The target is limonene-1,2-epoxide hydrolase from Mycobacterium. Its site is a mostly helical surface near the N-terminus, bordered by a strand, and the binder is a 123-residue nanobody. All structures and binding changes here come from computation on predicted interfaces, not from measurement.

Target sequence: MLEEERLTRQMIALWESGVDGIIEAFQWYCAPDVKWINTGIPSVEGLDNCVEFLRVQARAWKFHSTRVDIRSLLAAPGLVMIERVDRVFDADGTEIFGAPVVGVLEWADGKITQWRDYFDPGPLLSIGQLE

Starting nanobody: QVQLVESGGALVQPGGSLRLSCAASGFTISVLIMRWYRQAPGKEREWVAGINNDGDRTSYEDSVKGRFTISRDDARNTVYLQMNSLKPEDTAVYYCAAVFIVDTYASRLAYYWGQGTQVTVSS

Predicted structure:
């Protein structure tokens, strides 16, 4: 298993802890100048901005935990492509949201420098408009 | 038989420092993620800091970043939280947690919790 694949799987596992786990994962694995690209919204540049974006989204959705089901993963030196389903749950264990996502992660020196997530933004834009 | 035991909690004045310890018995922490949480009266338990199994990656909640340092000593099977520049809002019961990655195909974690140690920051 390539190091990039191992790190990507460990990072994704942290997400089960909800926003705190996702923030921990970003702080551990993202470069300070990381670029995070999500379909349908402006890119977020810089680790501190990514963390702030995550905190804002967590308050808006009031989500408690996340589960990521990895469907496919392909790794090469400096690059990981991952097909997954991201599922978000409230404190009662009810799924608030679930979406298929294809991500492309560019790795350099043990850190993610660019992360591009492709998905249907329609459902997420509707939820975000309420908050 | 399997335990996490926190120690080092005390009453301290604002601006003071404390070092919390979390000793594991009955299992080895060297392959585990370790975290500190805290719970203030009437509030939900909140994450404070985390350290990966190798000890080379750490993370902090914004309000403690720059003041608190998490570290591990796998030979002593112990995790530490050095807390500097303490403020009244840091008053809480502090909990240690051992975190297992159960399944890397589906993000699944398992937790083992300590009993907690009380930190009180008051003039």
């Amino acid at each position: 298993m390539l190091e990039e694949e191992r790190l990507t799987r460990q990072m994704i596992a942290l997400w089960e802890s909800g926003v705190d786990g996702i923030i921990e994962a970003f702080q551990w694995y993202c470069a300070p100048d990381v670029k995070w690209i999500n379909t349908g919204i402006p890119s977020v540049e810089g680790l501190d901005n990514c963390v702030e974006f995550l905190r804002v989204q967590a308050r808006a959705w009031k989500f408690h935990s996340t589960r990521v089901d990895i469907r496919s993963l392909l790794a090469a030196p400096g690059l990981v492509m991952i097909e997954r389903v991201d599922r978000v749950f409230d404190a009662d264990g009810t799924e608030i949201f679930g979406a298929p996502v294809v991500g492309v992660l560019e790795w350099a020196d043990g850190k993610i420098t660019q992360w591009r997530d492709y998905f249907d933004p329609g459902p997420l834009l509707s939820i975000g408009q309420l908050e | 038989q399997v335990q996490l035991v926190e120690s080092g909690g005390a009453l301290v004045q604002p601006g003071g420092s404390l070092r919390l310890s979390c000793a594991a018995s009955g299992f080895t922490i060297s392959v585990l993620i370790m975290r500190w949480y805290r719970q203030a009266p009437g509030k939900e338990r909140e994450w404070v800091a985390g350290i990966n199994n190798d000890g080379d990656r750490t993370s902090y909640e914004d309000s403690v970043k720059g003041r608190f340092t998490i570290s591990r000593d796998d030979a002593r099977n112990t995790v530490y939280l050095q807390m500097n520049s303490l403020k009244p809002e840091d008053t809480a019961v502090y909990y240690c947690a051992a975190v297992f990655i159960v399944d890397t195909y589906a993000s699944r974690l398992a937790y083992y919790w300590g009993q907690g140690t009380q930190v009180t920051v008051s003039s």

Each candidate is built on the baseline, the best design so far, and compared with it.

Variant I51L with S59Y -> large predicted affinity loss. In the baseline, CDR2 residue S59 hydrogen-bonds to target E24 and W28 and rests against Q27, while binder I51 only grazes W28. The candidate has no reliable docked structure. Tyrosine may be too large for the serine's niche, though either edit could be responsible.

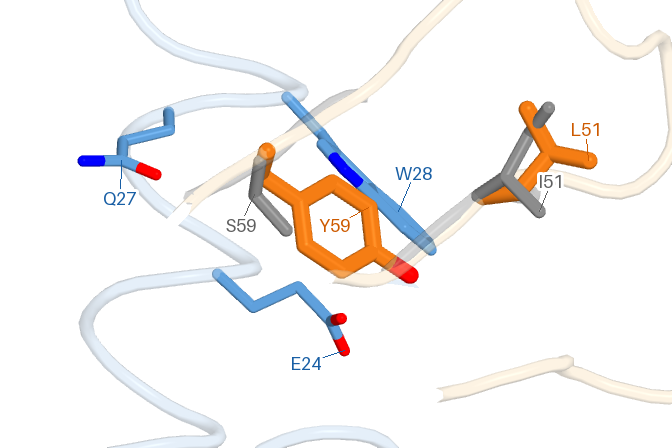
S59Y and I51L overlaid on the baseline pose, with old side chains gray, new ones orange, and target E24, Q27 and W28 blue. Only one of the repeated predictions is pictured each time, with dashes for its possible hydrogen bonds; a bond that most other predictions lack is treated as absent in the text.

All told, the I51W and S59A variant is predicted to bind the target far more weakly. Its placement is uncertain. Alanine lacks the hydroxyl that reaches target E24 and W28, and a bulky tryptophan might disturb CDR2, but the effects cannot be separated.

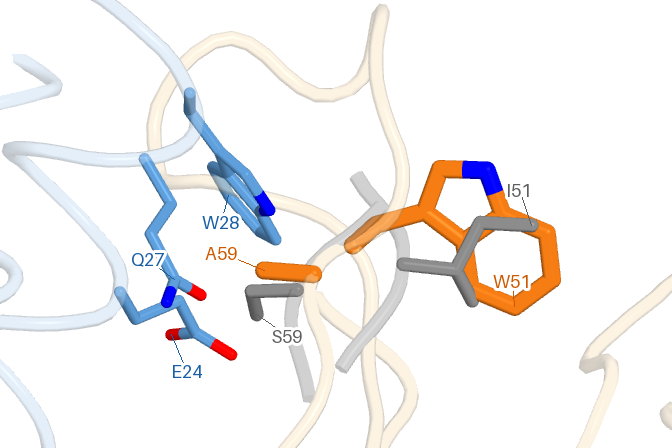
S59A and I51W on the baseline pose, beside target E24, Q27 and W28.

If you make R35H and I51F in this binder, predicted binding goes down sharply. R35 in CDR1 forms a salt bridge with target E24 and a hydrogen bond to target S17. No convincing complex emerges after the edits. Histidine, shorter and mostly neutral, probably cannot serve both partners, although I51F may contribute.

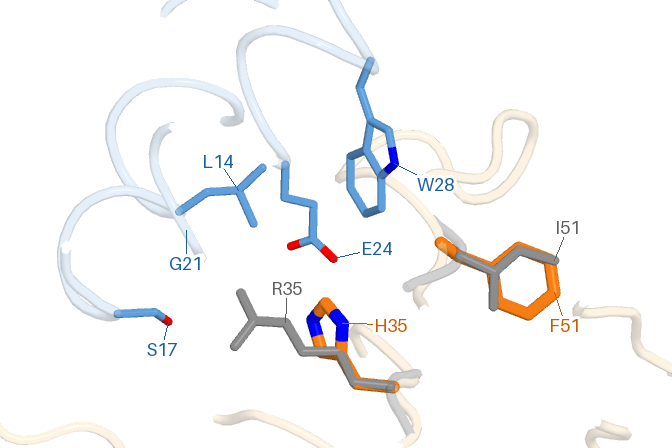
R35H and I51F on the baseline pose, near target S17, E24 and W28.

Entry for G50T with S59T. Predicted outcome: a large loss of affinity. Binder G50 in CDR2 lies just within reach of target E24 and W28, the partners of binder S59. Threonine keeps a hydroxyl at 59, but both edits add branched bulk. Crowding is plausible, though there is no dependable pose to check.

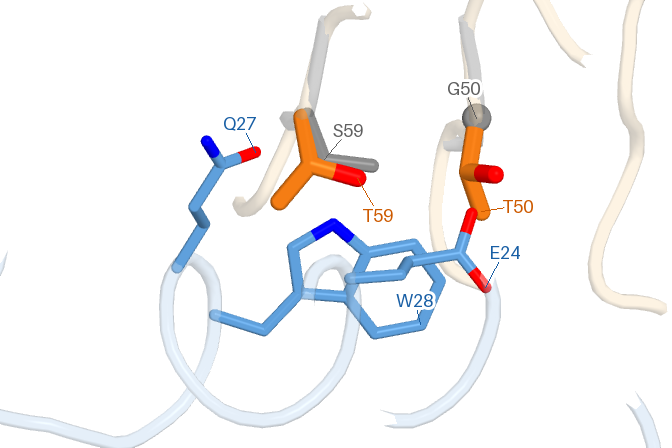
S59T and G50T on the baseline pose, with target E24, Q27 and W28.

Binding to the target under S107A is predicted to improve. This CDR3 serine contacts target I12, A13 and V68 and hydrogen-bonds to the V68 backbone. Alanine keeps I12 and A13 and gives up V68, while binder Y105 gains contact with target M1. A methyl group may suit this nonpolar patch well enough to outweigh the lost bonds. S107A enters the baseline.

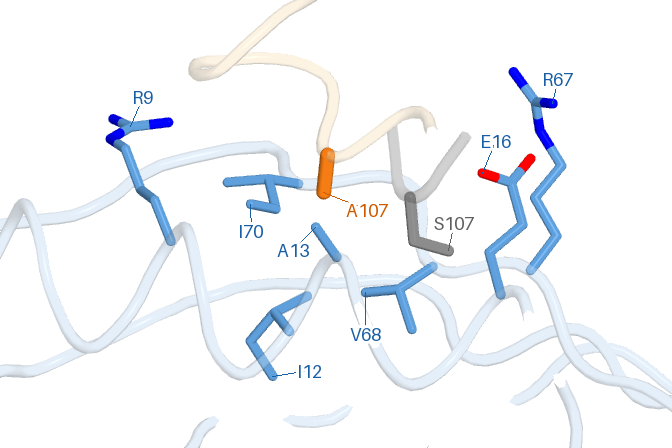
S107A among target I12, A13, V68 and their neighbors.

Variant R35F with A107D -> large predicted affinity loss. Phenylalanine cannot replace the arginine's polar bonds to target S17 and E24, and aspartate brings a charge to where alanine meets target I12 and A13. Either could explain why the candidate cannot be placed reliably.

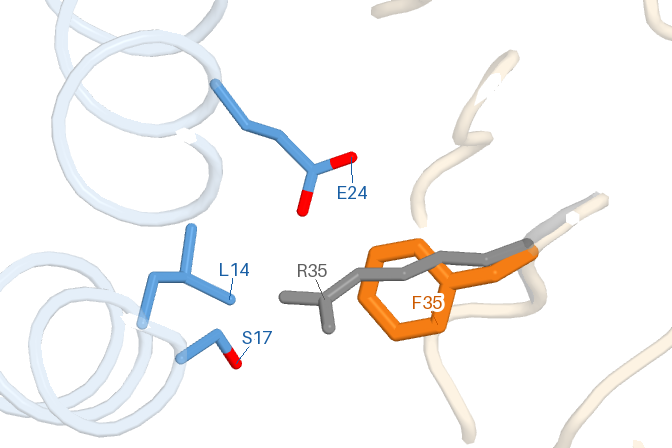
R35F on the baseline pose, near target L14, S17 and E24.

All told, the S59R variant is expected to bind far more weakly. This lone edit replaces the serine's close fit against target E24, Q27 and W28 and leaves the binding geometry uncertain. Although E24 offers an opposite charge, small size and hydrogen-bond geometry seem to matter more here.

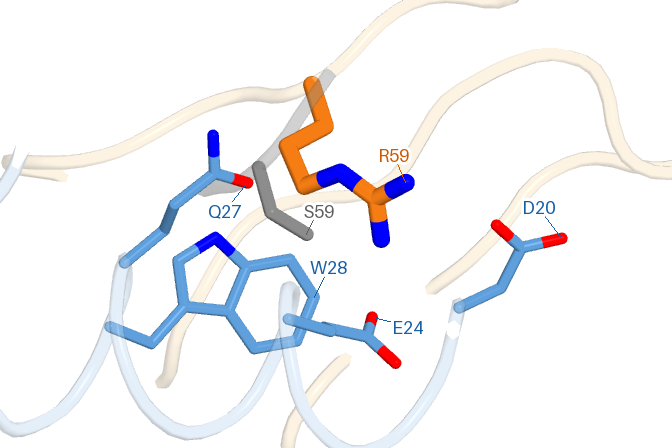
S59R with target D20, E24, Q27 and W28.

If you make R35Q and G50T, modelled binding drops steeply. Glutamine removes the charge that pairs with target E24, and threonine adds a side chain where glycine skims target E24 and W28. No trustworthy pose results, and neither edit can be singled out.

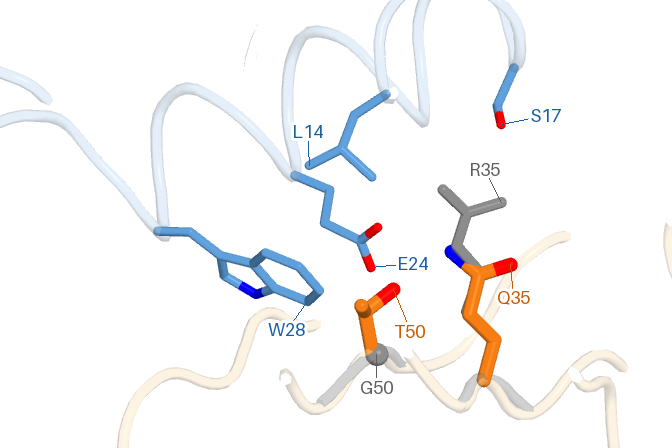
R35Q and G50T on the baseline pose, with target L14, S17, E24 and W28.

Entry for I51V with T104I. Predicted outcome: a gain of affinity. Binder position 51 still grazes target W28, and position 104 in CDR3 still lies against target R9, so the contacts do not explain the gain. Isoleucine may better match the aliphatic stretch of R9, or valine may fit CDR2 better. Both edits are carried forward.

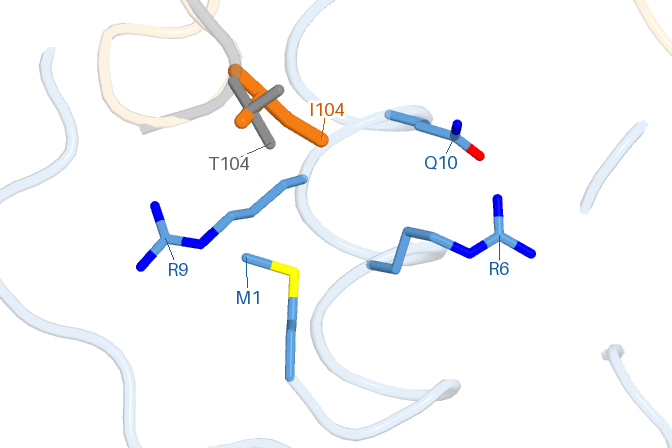
T104I beside target M1, R6, R9 and Q10.

Binding under R35N is predicted to be severely impaired. With no other edit, the complex becomes poorly defined. Asparagine is polar but neutral and much shorter than arginine, which suggests that engaging target S17 and E24 takes reach, charge or both.

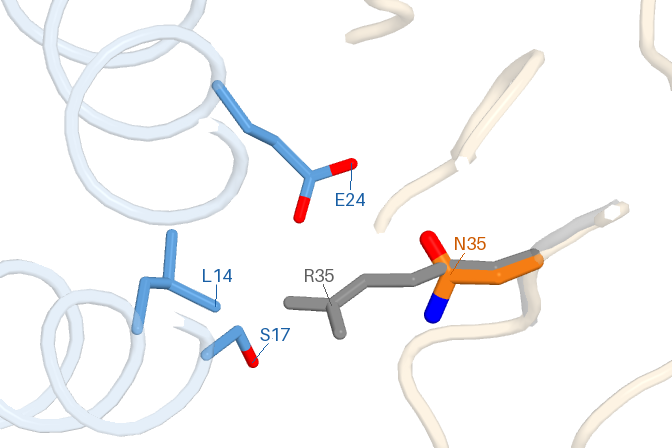
R35N on the baseline pose, near target L14, S17 and E24.

Variant R57I -> large predicted affinity loss. R57 in CDR2 lies against target W28 and Y29 and hydrogen-bonds to the backbone of target W28 and G110. Isoleucine removes a like charge near target K111, yet gives no credible pose. The arginine's bonds and long reach apparently outweigh any repulsion.

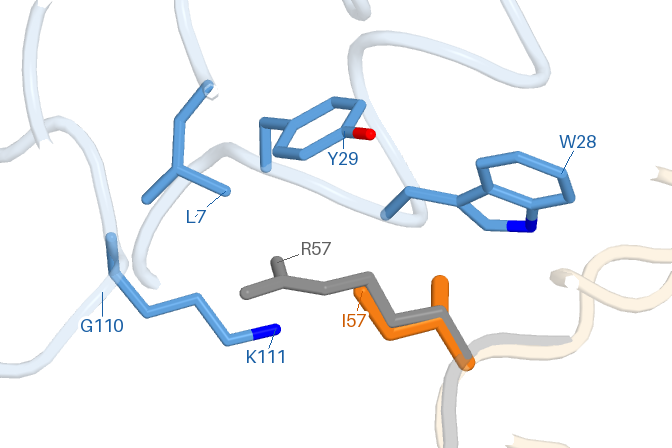
R57I on the baseline pose, with target W28, Y29, G110 and K111.

All told, the F100D and A106T variant is predicted to bind the target more strongly. In CDR3, neither residue at 100 makes steady target contact, and threonine at 106 only brushes target V68, as alanine does. The contacts offer no explanation, though an effect on loop shape is possible. Both edits join the baseline.

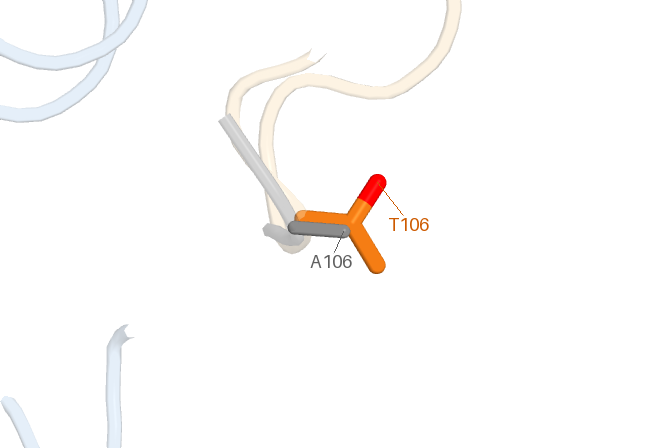
A106T, with no target residue near enough to draw.

If you make R57F and Y111N, predicted binding falls a long way. Phenylalanine might still meet target W28 and Y29, but its ring cannot donate the arginine's hydrogen bonds. In CDR3, asparagine may be too short to keep the Y111 bond to target S17. The docking is unresolved, as is each edit's share.

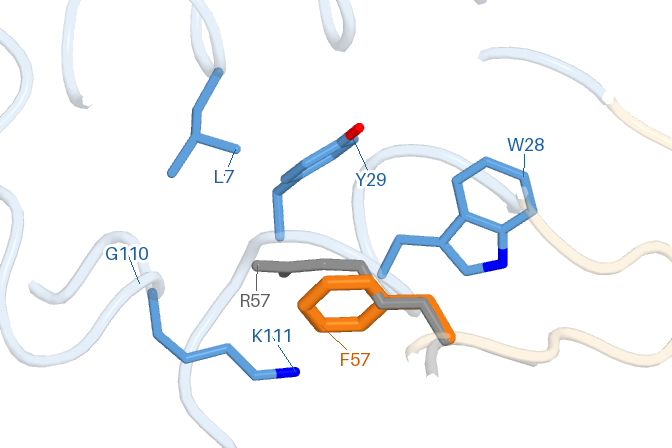
R57F on the baseline pose, with target W28, Y29, G110 and K111.

Entry for R35Q alone. Predicted outcome: a large loss of affinity. Glutamine hydrogen-bonds to target E24, but the salt bridge and the bond to target S17 are gone. Binder L109 also loses its packing against target E16. A neutral hydrogen bond appears to be a poor substitute for the arginine's charged link.

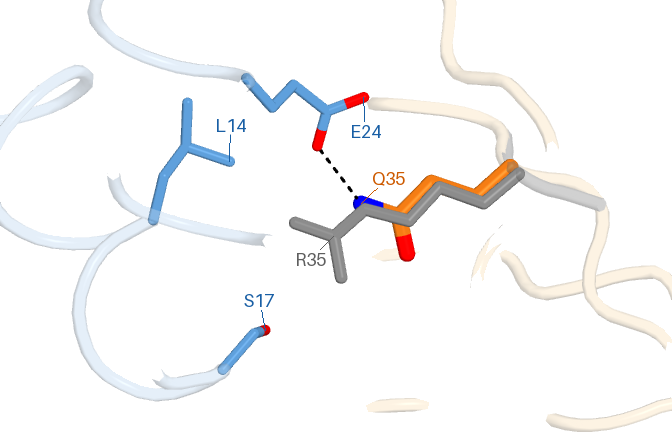
R35Q with target L14, S17 and E24.

Binding under I33T with Y111R is computed to be heavily impaired. Threonine in CDR1 keeps the contact with target W28, but arginine at 111 hardly reaches target S17, the tyrosine's hydrogen-bond partner. Binder S59 and Y60 lose their hydrogen bonds to target E24 and Q27, respectively, and binder Y105 leaves target R9. Although binder R35 gains packing against E24, the pair of edits seems to loosen the interface broadly.

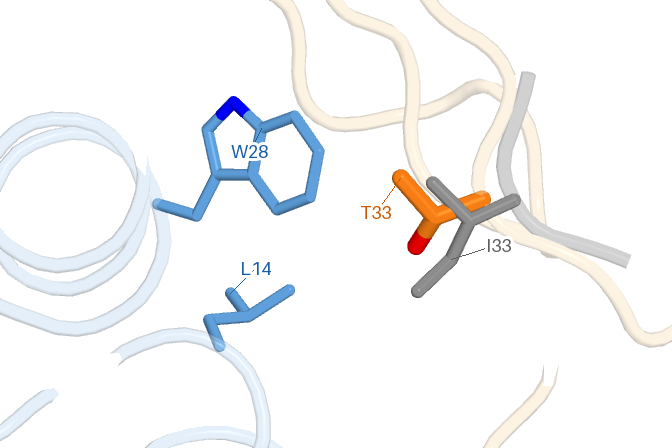
I33T beside target L14 and W28.

Variant R35T with Y105E -> large predicted affinity loss. Threonine is probably too short to span target S17 and E24, and glutamate removes the ring that rests on target M1 and R9. Glutamate could in principle pair with R9, but no reliable complex supports that. Given the sensitivity of binder position 35, this says little about Y105E alone.

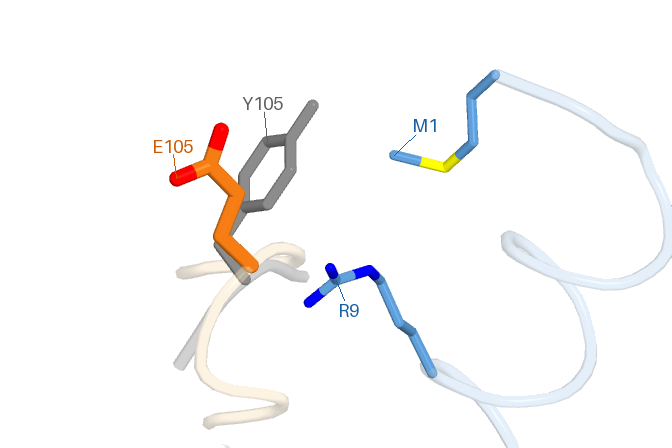
Y105E beside target M1 and R9.

The best design overall carries I51V, F100D, T104I, A106T and S107A. It is predicted to bind far better than the start, with a confidently modelled interface.

Final nanobody: QVQLVESGGALVQPGGSLRLSCAASGFTISVLIMRWYRQAPGKEREWVAGVNNDGDRTSYEDSVKGRFTISRDDARNTVYLQMNSLKPEDTAVYYCAAVDIVDIYTARLAYYWGQGTQVTVSS

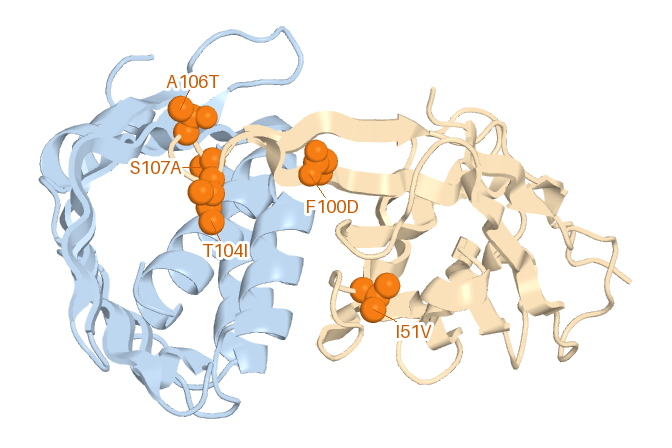
The final complex, with the target pale blue, the binder pale orange, and side chains that differ from the start as orange spheres.

The predictions favor a binder that keeps arginine at 35 for target S17 and E24, arginine at 57 for the target backbone at W28 and G110, and a small hydroxyl-bearing serine at 59 for target E24 and W28. Single edits support each of these. Around them, binder I33 and N52 cover target W28, framework W47 meets target D20, I23 and E24, and framework D62 pairs with target R55.

In CDR3, the predictions favor a small nonpolar residue at 107 against target I12 and A13. The best design also sets binder I104 and Y105 against target R9, binder I101 and L109 against target A13, binder R108 by the acidic target E16 and D69, and binder Y111 by target S17, though none is tested alone. I51V with T104I, and F100D with A106T, are supported only as pairs.

The clearest things to avoid are shorter, neutral replacements for binder R35 or R57 and bulk at 59. Threonine at 50, aromatics at 51, a charge at 107 and replacement of Y111 are also suspect, but each appears only alongside another edit.